Interviewer: The target is a bacterial NIPSNAP domain-containing protein, possibly just one domain of it, and the binder is a nanobody.

Target sequence: MKELGGHQHLGEIYEMRTYTYEPGAMPELLKRWADSLPDREKFSPLAAGMYTELGNLNKWMHIWPYKDLNHRAEVRAESSKLPNWPSGAPGRISQENKIMIPASCSPMH

Starting nanobody: QVQLQESGGGLVQPGGSLRLSCAASGSTVSDYAMGWYRQPPGKQREWVATIFLLGFTLYADSVKGRFAISRDNAKNTVYLQMNDLKPEDTAVYYCNAKNPNSDSWGQGTQVTVSS

The predicted pose of the binder on its target:
Amino acid sequence: MKELGGHQHLGEIYEMRTYTYEPGAMPELLKRWADSLPDREKFSPLAAGMYTELGNLNKWMHIWPYKDLNHRAEVRAESSKLPNWPSGAPGRISQENKIMIPASCSPMH
Amino acid sequence: QVQLQESGGGLVQPGGSLRLSCAASGSTVSDYAMGWYRQPPGKQREWVATIFLLGFTLYADSVKGRFAISRDNAKNTVYLQMNDLKPEDTAVYYCNAKNPNSDSWGQGTQVTVSS
């Protein structure tokens, strides 16, 4: 969220997506993400993207704010038409998706 | 590639309204996530509002409920309607078109809210 700064209310619901990859996949995955993310963000912003440094390794987690589930459905339908999205790399083992509500004390409120 | 020209700034009393315009040429505004940013005196540029390709809008918390971003594709223009203006809204306002390689920016228009 480059120039947004500080505590911003970017949506009413936040989707947290967590992908687990085989060891060694993260550098290539992050490169592909950096290349494709600008086109995806024409439709809606990324709130955060992080990968594990310690603990349960090889996880890529990213968070997407939306107005509601209908907005999410519209964005995903249109962004899936992009030739370079979704971004991914070989070796994905699993994924977990959660629709979450930010706590009022969160910077992502 | 896309060229942006802001207009509509000026001097206004607290509680007043202004509408900023961002006329685009060289490309179509509907192909970009279009945004407004502002630079208050002596501060860094900060985000104000964005209108995305599908028409969804987002606002900085400091302006939500008071400002409205809109897009007129026929005029190739993006607007920022600013209502209930406050002295802290004083800034140079910039229009921005998001690009994968580098953003396009206008030259800015001064908004001054005098108490």

Where is the site?

Designer: It spans the target's helical K42 and F43, the loop residues S44 and P45, a helix face from H71 to E78, and the N-terminal stretch. Numbering is sequential along each chain, not an antibody scheme. All structures and binding outcomes here are predictions, with no affinity measurements behind them.

Interviewer: Edits are to the nanobody, and each variant is compared with the reference, the best design so far. What do F52A and L54Y do?

Designer: In CDR2, F52 lies against target K42 through P45, and L54 against target F43, E74, V75 and E78. Predicted binding is greatly reduced, with no reliable pose. Alanine probably leaves a gap, while tyrosine may crowd the helix.

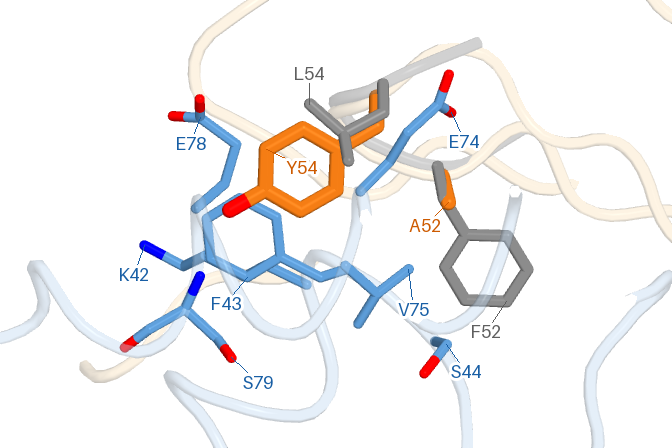
F52A and L54Y on the reference pose near target F43 and V75, with old side chains gray, new ones orange and target residues blue. Dashes in these pictures mark polar contacts in a single prediction; the text follows the consensus of the predictions, so the two can differ.

Interviewer: And L53Q with F56L?

Designer: L53 touches target K42 and F43, with a backbone-to-backbone hydrogen bond to K42; F56 meets target K67 and H71. Computed binding drops sharply, and the pose becomes uncertain. Glutamine could keep that bond, so lost nonpolar packing at either position is a likelier cause.

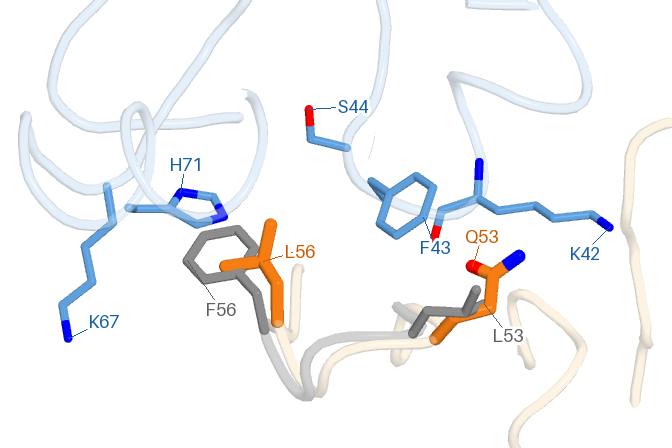
L53Q and F56L on the reference pose, beside target K42, F43, K67 and H71.

Interviewer: What about F52K and L53D?

Designer: Both original side chains rest on target K42 and F43. The predicted effect is strongly negative, leaving no dependable pose. Burying charges against this patch probably costs more in lost hydration than it returns.

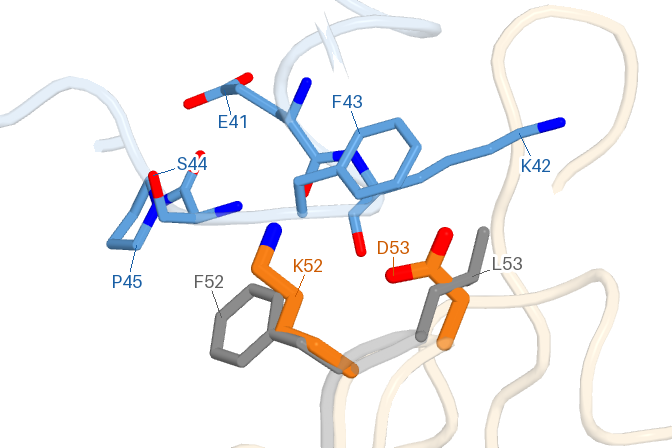
F52K and L53D on the reference pose, along target E41 to P45.

Interviewer: How does F52Y with Y59N fare?

Designer: F52 covers target K42 through P45, whereas Y59 only grazes target Q8 and H9. Predicted binding is improved, making this the reference. Y52 keeps target F43, S44 and P45 but loses K42, N59 stays peripheral, and the nanobody's K98 gains a salt bridge to target E3. Keeping the ring plausibly preserves the fit, but neither edit can be credited alone.

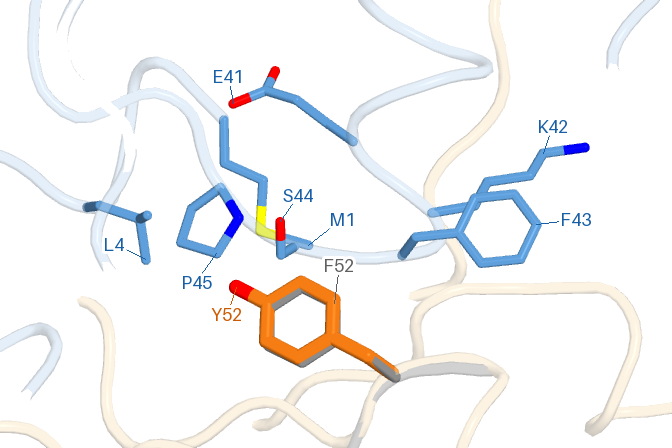
F52Y among target M1, L4 and E41 to P45.

Interviewer: From there, Y52E and P100Y?

Designer: Y52 sits on target F43 through P45, and P100, in CDR3, on target P38. Predicted binding is far weaker, and no pose is convincing. Glutamate replaces a packing ring with a charge, and losing proline may loosen CDR3.

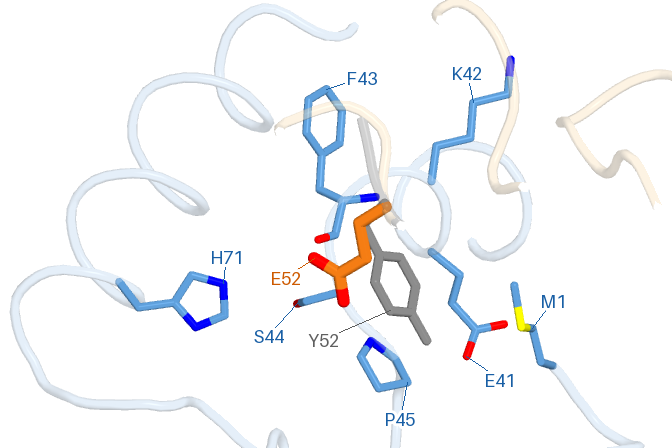
Y52E on the reference pose, near target F43, S44 and P45.

Interviewer: What happens with Y52W and L58Q?

Designer: Y52 and L58 share target P45, and L58 also reaches target L10. Computed binding falls steeply, without a trustworthy pose. Tryptophan may be too bulky despite being aromatic, or glutamine too polar for leucine's partners.

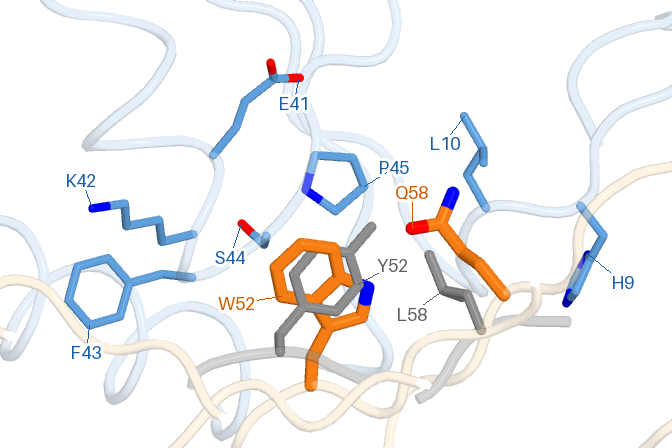
Y52W and L58Q with target L10 and E41 to P45.

Interviewer: And A33K with Y52M?

Designer: A33, in CDR1, touches target K42, next to the stretch under Y52. The predicted effect is heavily negative, and the placement is unresolved. Lysine would bring bulk and like charge toward target K42, while methionine lacks a flat ring.

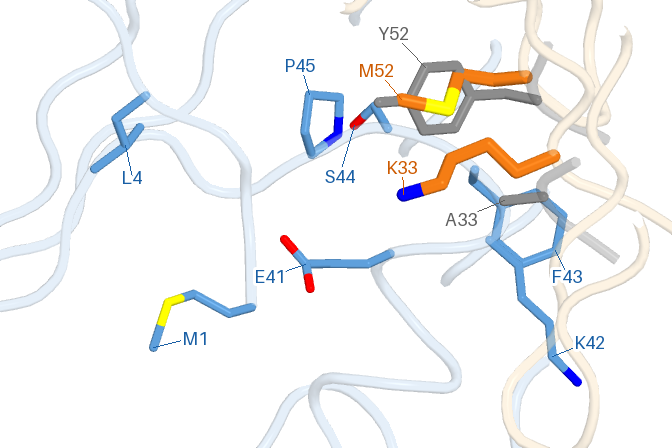
A33K and Y52M around target K42, F43 and P45.

Interviewer: What of L54N and K98M?

Designer: L54 nestles between target F43 and the helix carrying V75, and K98 pairs with target E3. Predicted binding is much reduced, with no credible pose. Asparagine offers less nonpolar surface and methionine cannot form a salt bridge; either could be responsible.

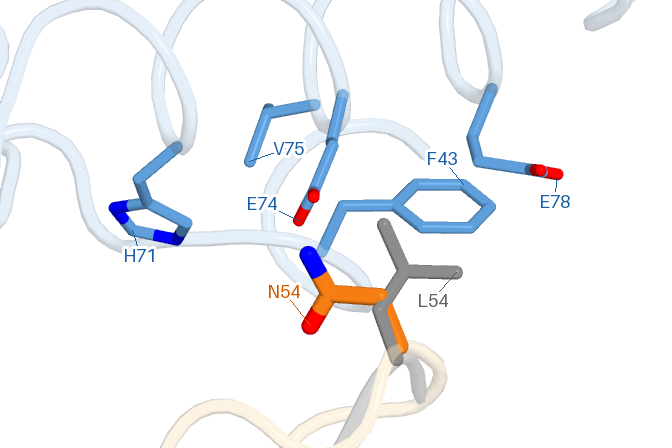
L54N facing target F43, E74, V75 and E78.

Interviewer: How about Y52G and F56Q?

Designer: These rings cover target F43 through P45, and target K67 and H71, respectively. Computed binding goes down a long way, and no pose can be trusted. Removing both probably strips away much of CDR2's packing surface.

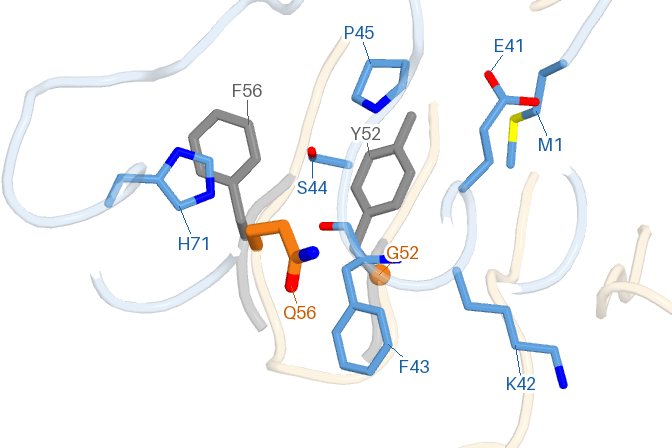
Y52G and F56Q on the reference pose, near target F43, P45 and H71.

Interviewer: And D31E with Y52R?

Designer: D31 merely brushes target K42, while Y52 lies on the following stretch. Predicted binding is much weaker, without a settled pose. D31E keeps its charge at the periphery, so I suspect the arginine more, though it is not isolated.

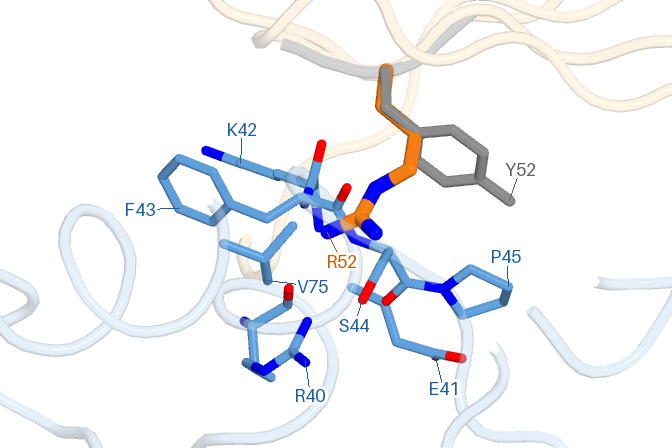
Y52R on the reference pose, beside target R40 to P45.

Interviewer: What do Y52I and N99V give?

Designer: Y52 contacts target F43 through P45, and N99 hardly reaches target P38. The predicted effect is large and negative, with the pose in doubt. Branched isoleucine may fit poorly where a ring lay, or valine may alter CDR3's shape.

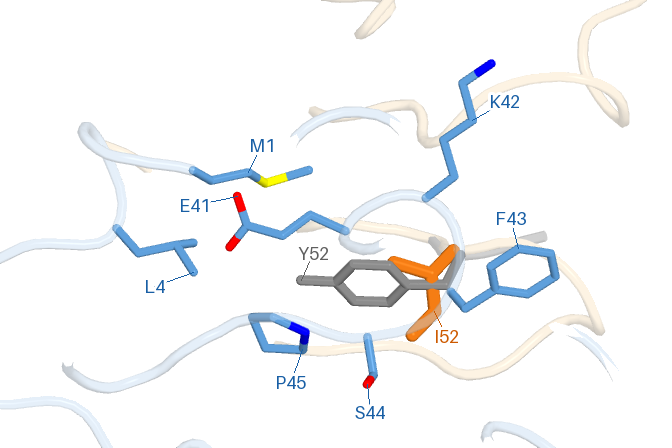
Y52I on the reference pose, near target F43, S44 and P45.

Interviewer: What about Y52K and F56W?

Designer: Y52 rests on the target's F43 patch, and F56 against its K67 and H71. Computed binding goes down sharply, with no clear pose. Lysine again puts charge at 52, which could obscure whether 56 accepts a larger ring.

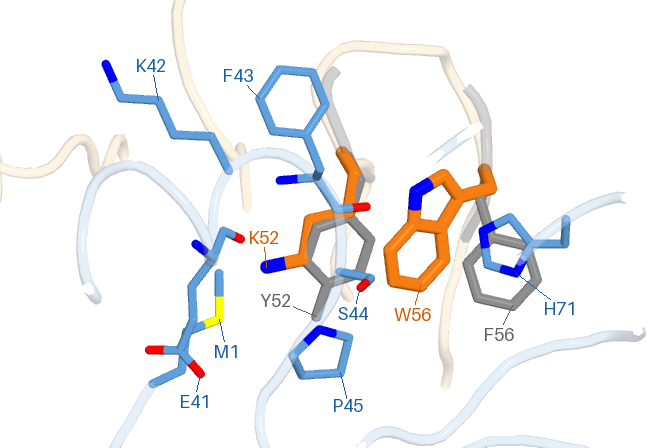
Y52K and F56W on the reference pose, near target F43, P45 and H71.

Interviewer: And D31Q with Y52F?

Designer: D31 is at the fringe of target K42, and Y52 covers target F43 through P45. Predicted binding is stronger, so this becomes the reference, retaining N59. F52 keeps those partners and adds target M1 and K42, while Q31 still only skims K42. The broader packing may help, but the glutamine could contribute too.

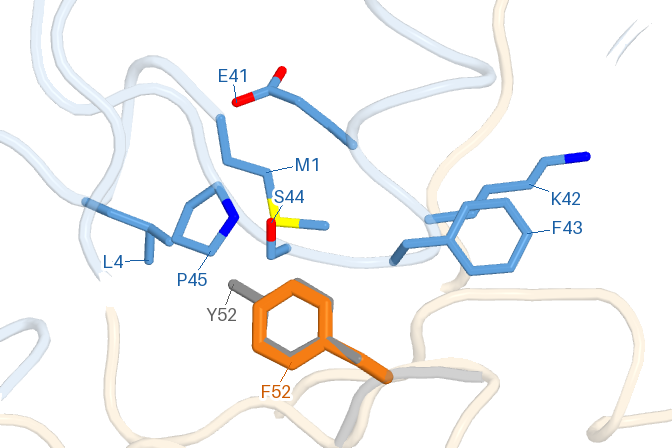
Y52F among target M1, L4 and E41 to P45.

Interviewer: On that background, F52L and F56R?

Designer: F52 now spans target M1 and K42 through P45; F56 still meets target K67 and H71. Predicted binding is greatly reduced, and the pose is unreliable. Leucine probably covers less of the patch, and arginine may repel target K67.

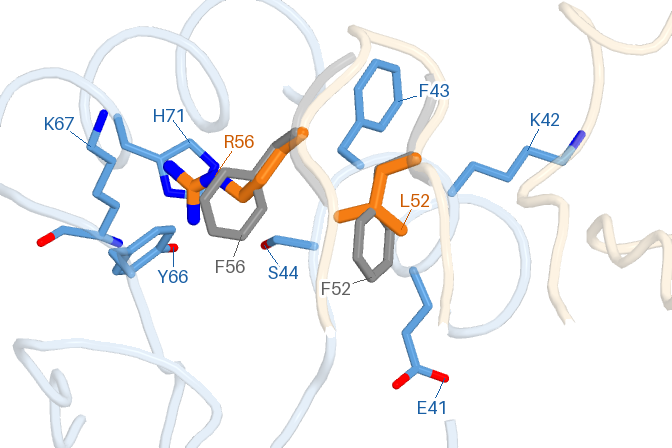
F52L and F56R on the reference pose, near target F43, K67 and H71.

Interviewer: How do F52M and L58F do?

Designer: F52 and L58 both contact target P45, with L58 extending to target L10. The predicted effect is strongly negative, and no dependable pose emerges. Both replacements are hydrophobic, which suggests that shape matters too.

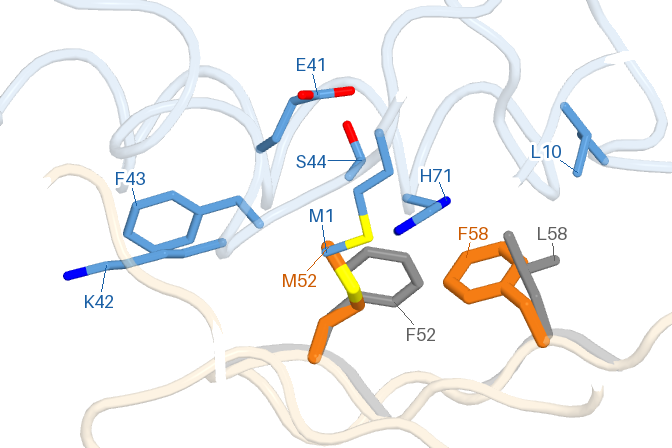
F52M and L58F on the reference pose, near target L10, F43 and S44.

Interviewer: And F56K with L58D?

Designer: F56 leans on target K67 and H71, and L58 on target L10 and P45. Computed binding falls far, leaving the placement uncertain. With F52 intact, this suggests that at least one of these flanking positions also needs nonpolar packing.

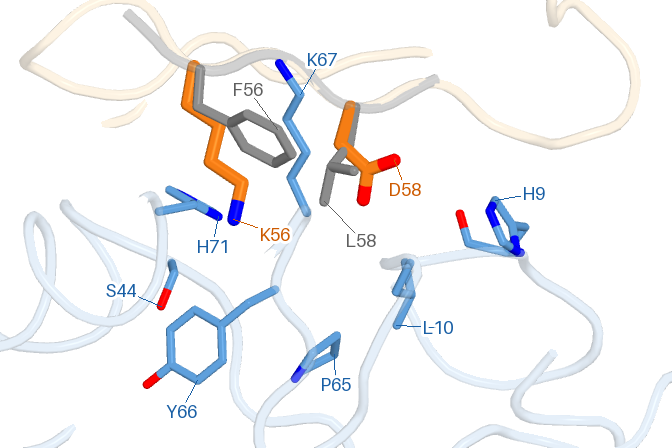
F56K and L58D on the reference pose, near target L10, K67 and H71.

Interviewer: What about L53F and K98G?

Designer: L53 lies against target K42 and F43, while K98 touches target M1 and bridges to E3. Predicted binding is far weaker, with no convincing pose. Glycine removes the bridge, and phenylalanine might strain the backbone hydrogen bond to target K42.

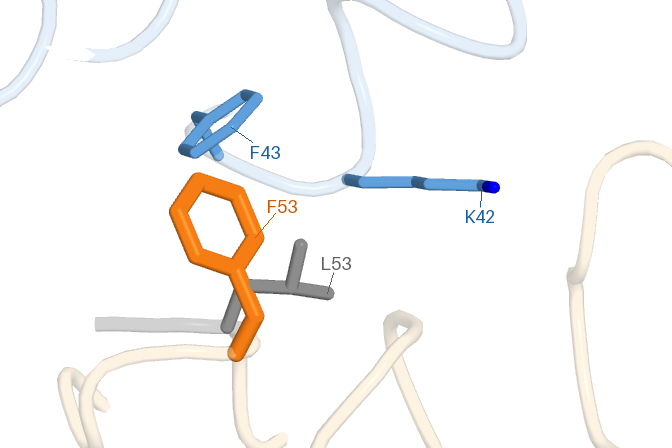
L53F on the reference pose, beside target K42 and F43.

Interviewer: Which design comes out best overall?

Designer: The one carrying D31Q and Y59N, with F52 restored. Its predicted binding is far stronger than the start's, though confidence in the interface is moderate. Both changed residues are peripheral, and their contacts do not explain the gain.

Final sequence: QVQLQESGGGLVQPGGSLRLSCAASGSTVSQYAMGWYRQPPGKQREWVATIFLLGFTLNADSVKGRFAISRDNAKNTVYLQMNDLKPEDTAVYYCNAKNPNSDSWGQGTQVTVSS

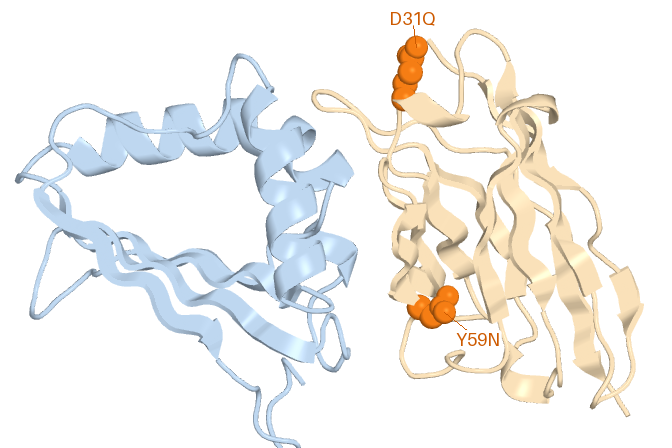
The final complex, target pale blue and nanobody pale orange, with side chains that differ from the start as orange spheres.

Interviewer: So what does this target want from a binder?

Designer: The predictions favor a hydrophobic CDR2: phenylalanine, or possibly tyrosine, at 52 over target F43 through P45, leucines at 53, 54 and 58, and phenylalanine at 56 against target K67 and H71. They also favor keeping A33 small beside target K42, K98 paired with target E3, and P100 on target P38. The framework's Y37, W47 and D61 hold the target's N-terminal stretch, though they are never varied.

Positions 31 and 59 have room for neutral polar side chains. The predictions discourage charges, polar replacements or big size changes in the CDR2 residues that do the packing. Since edits come in pairs, these preferences describe the patch more securely than any single position.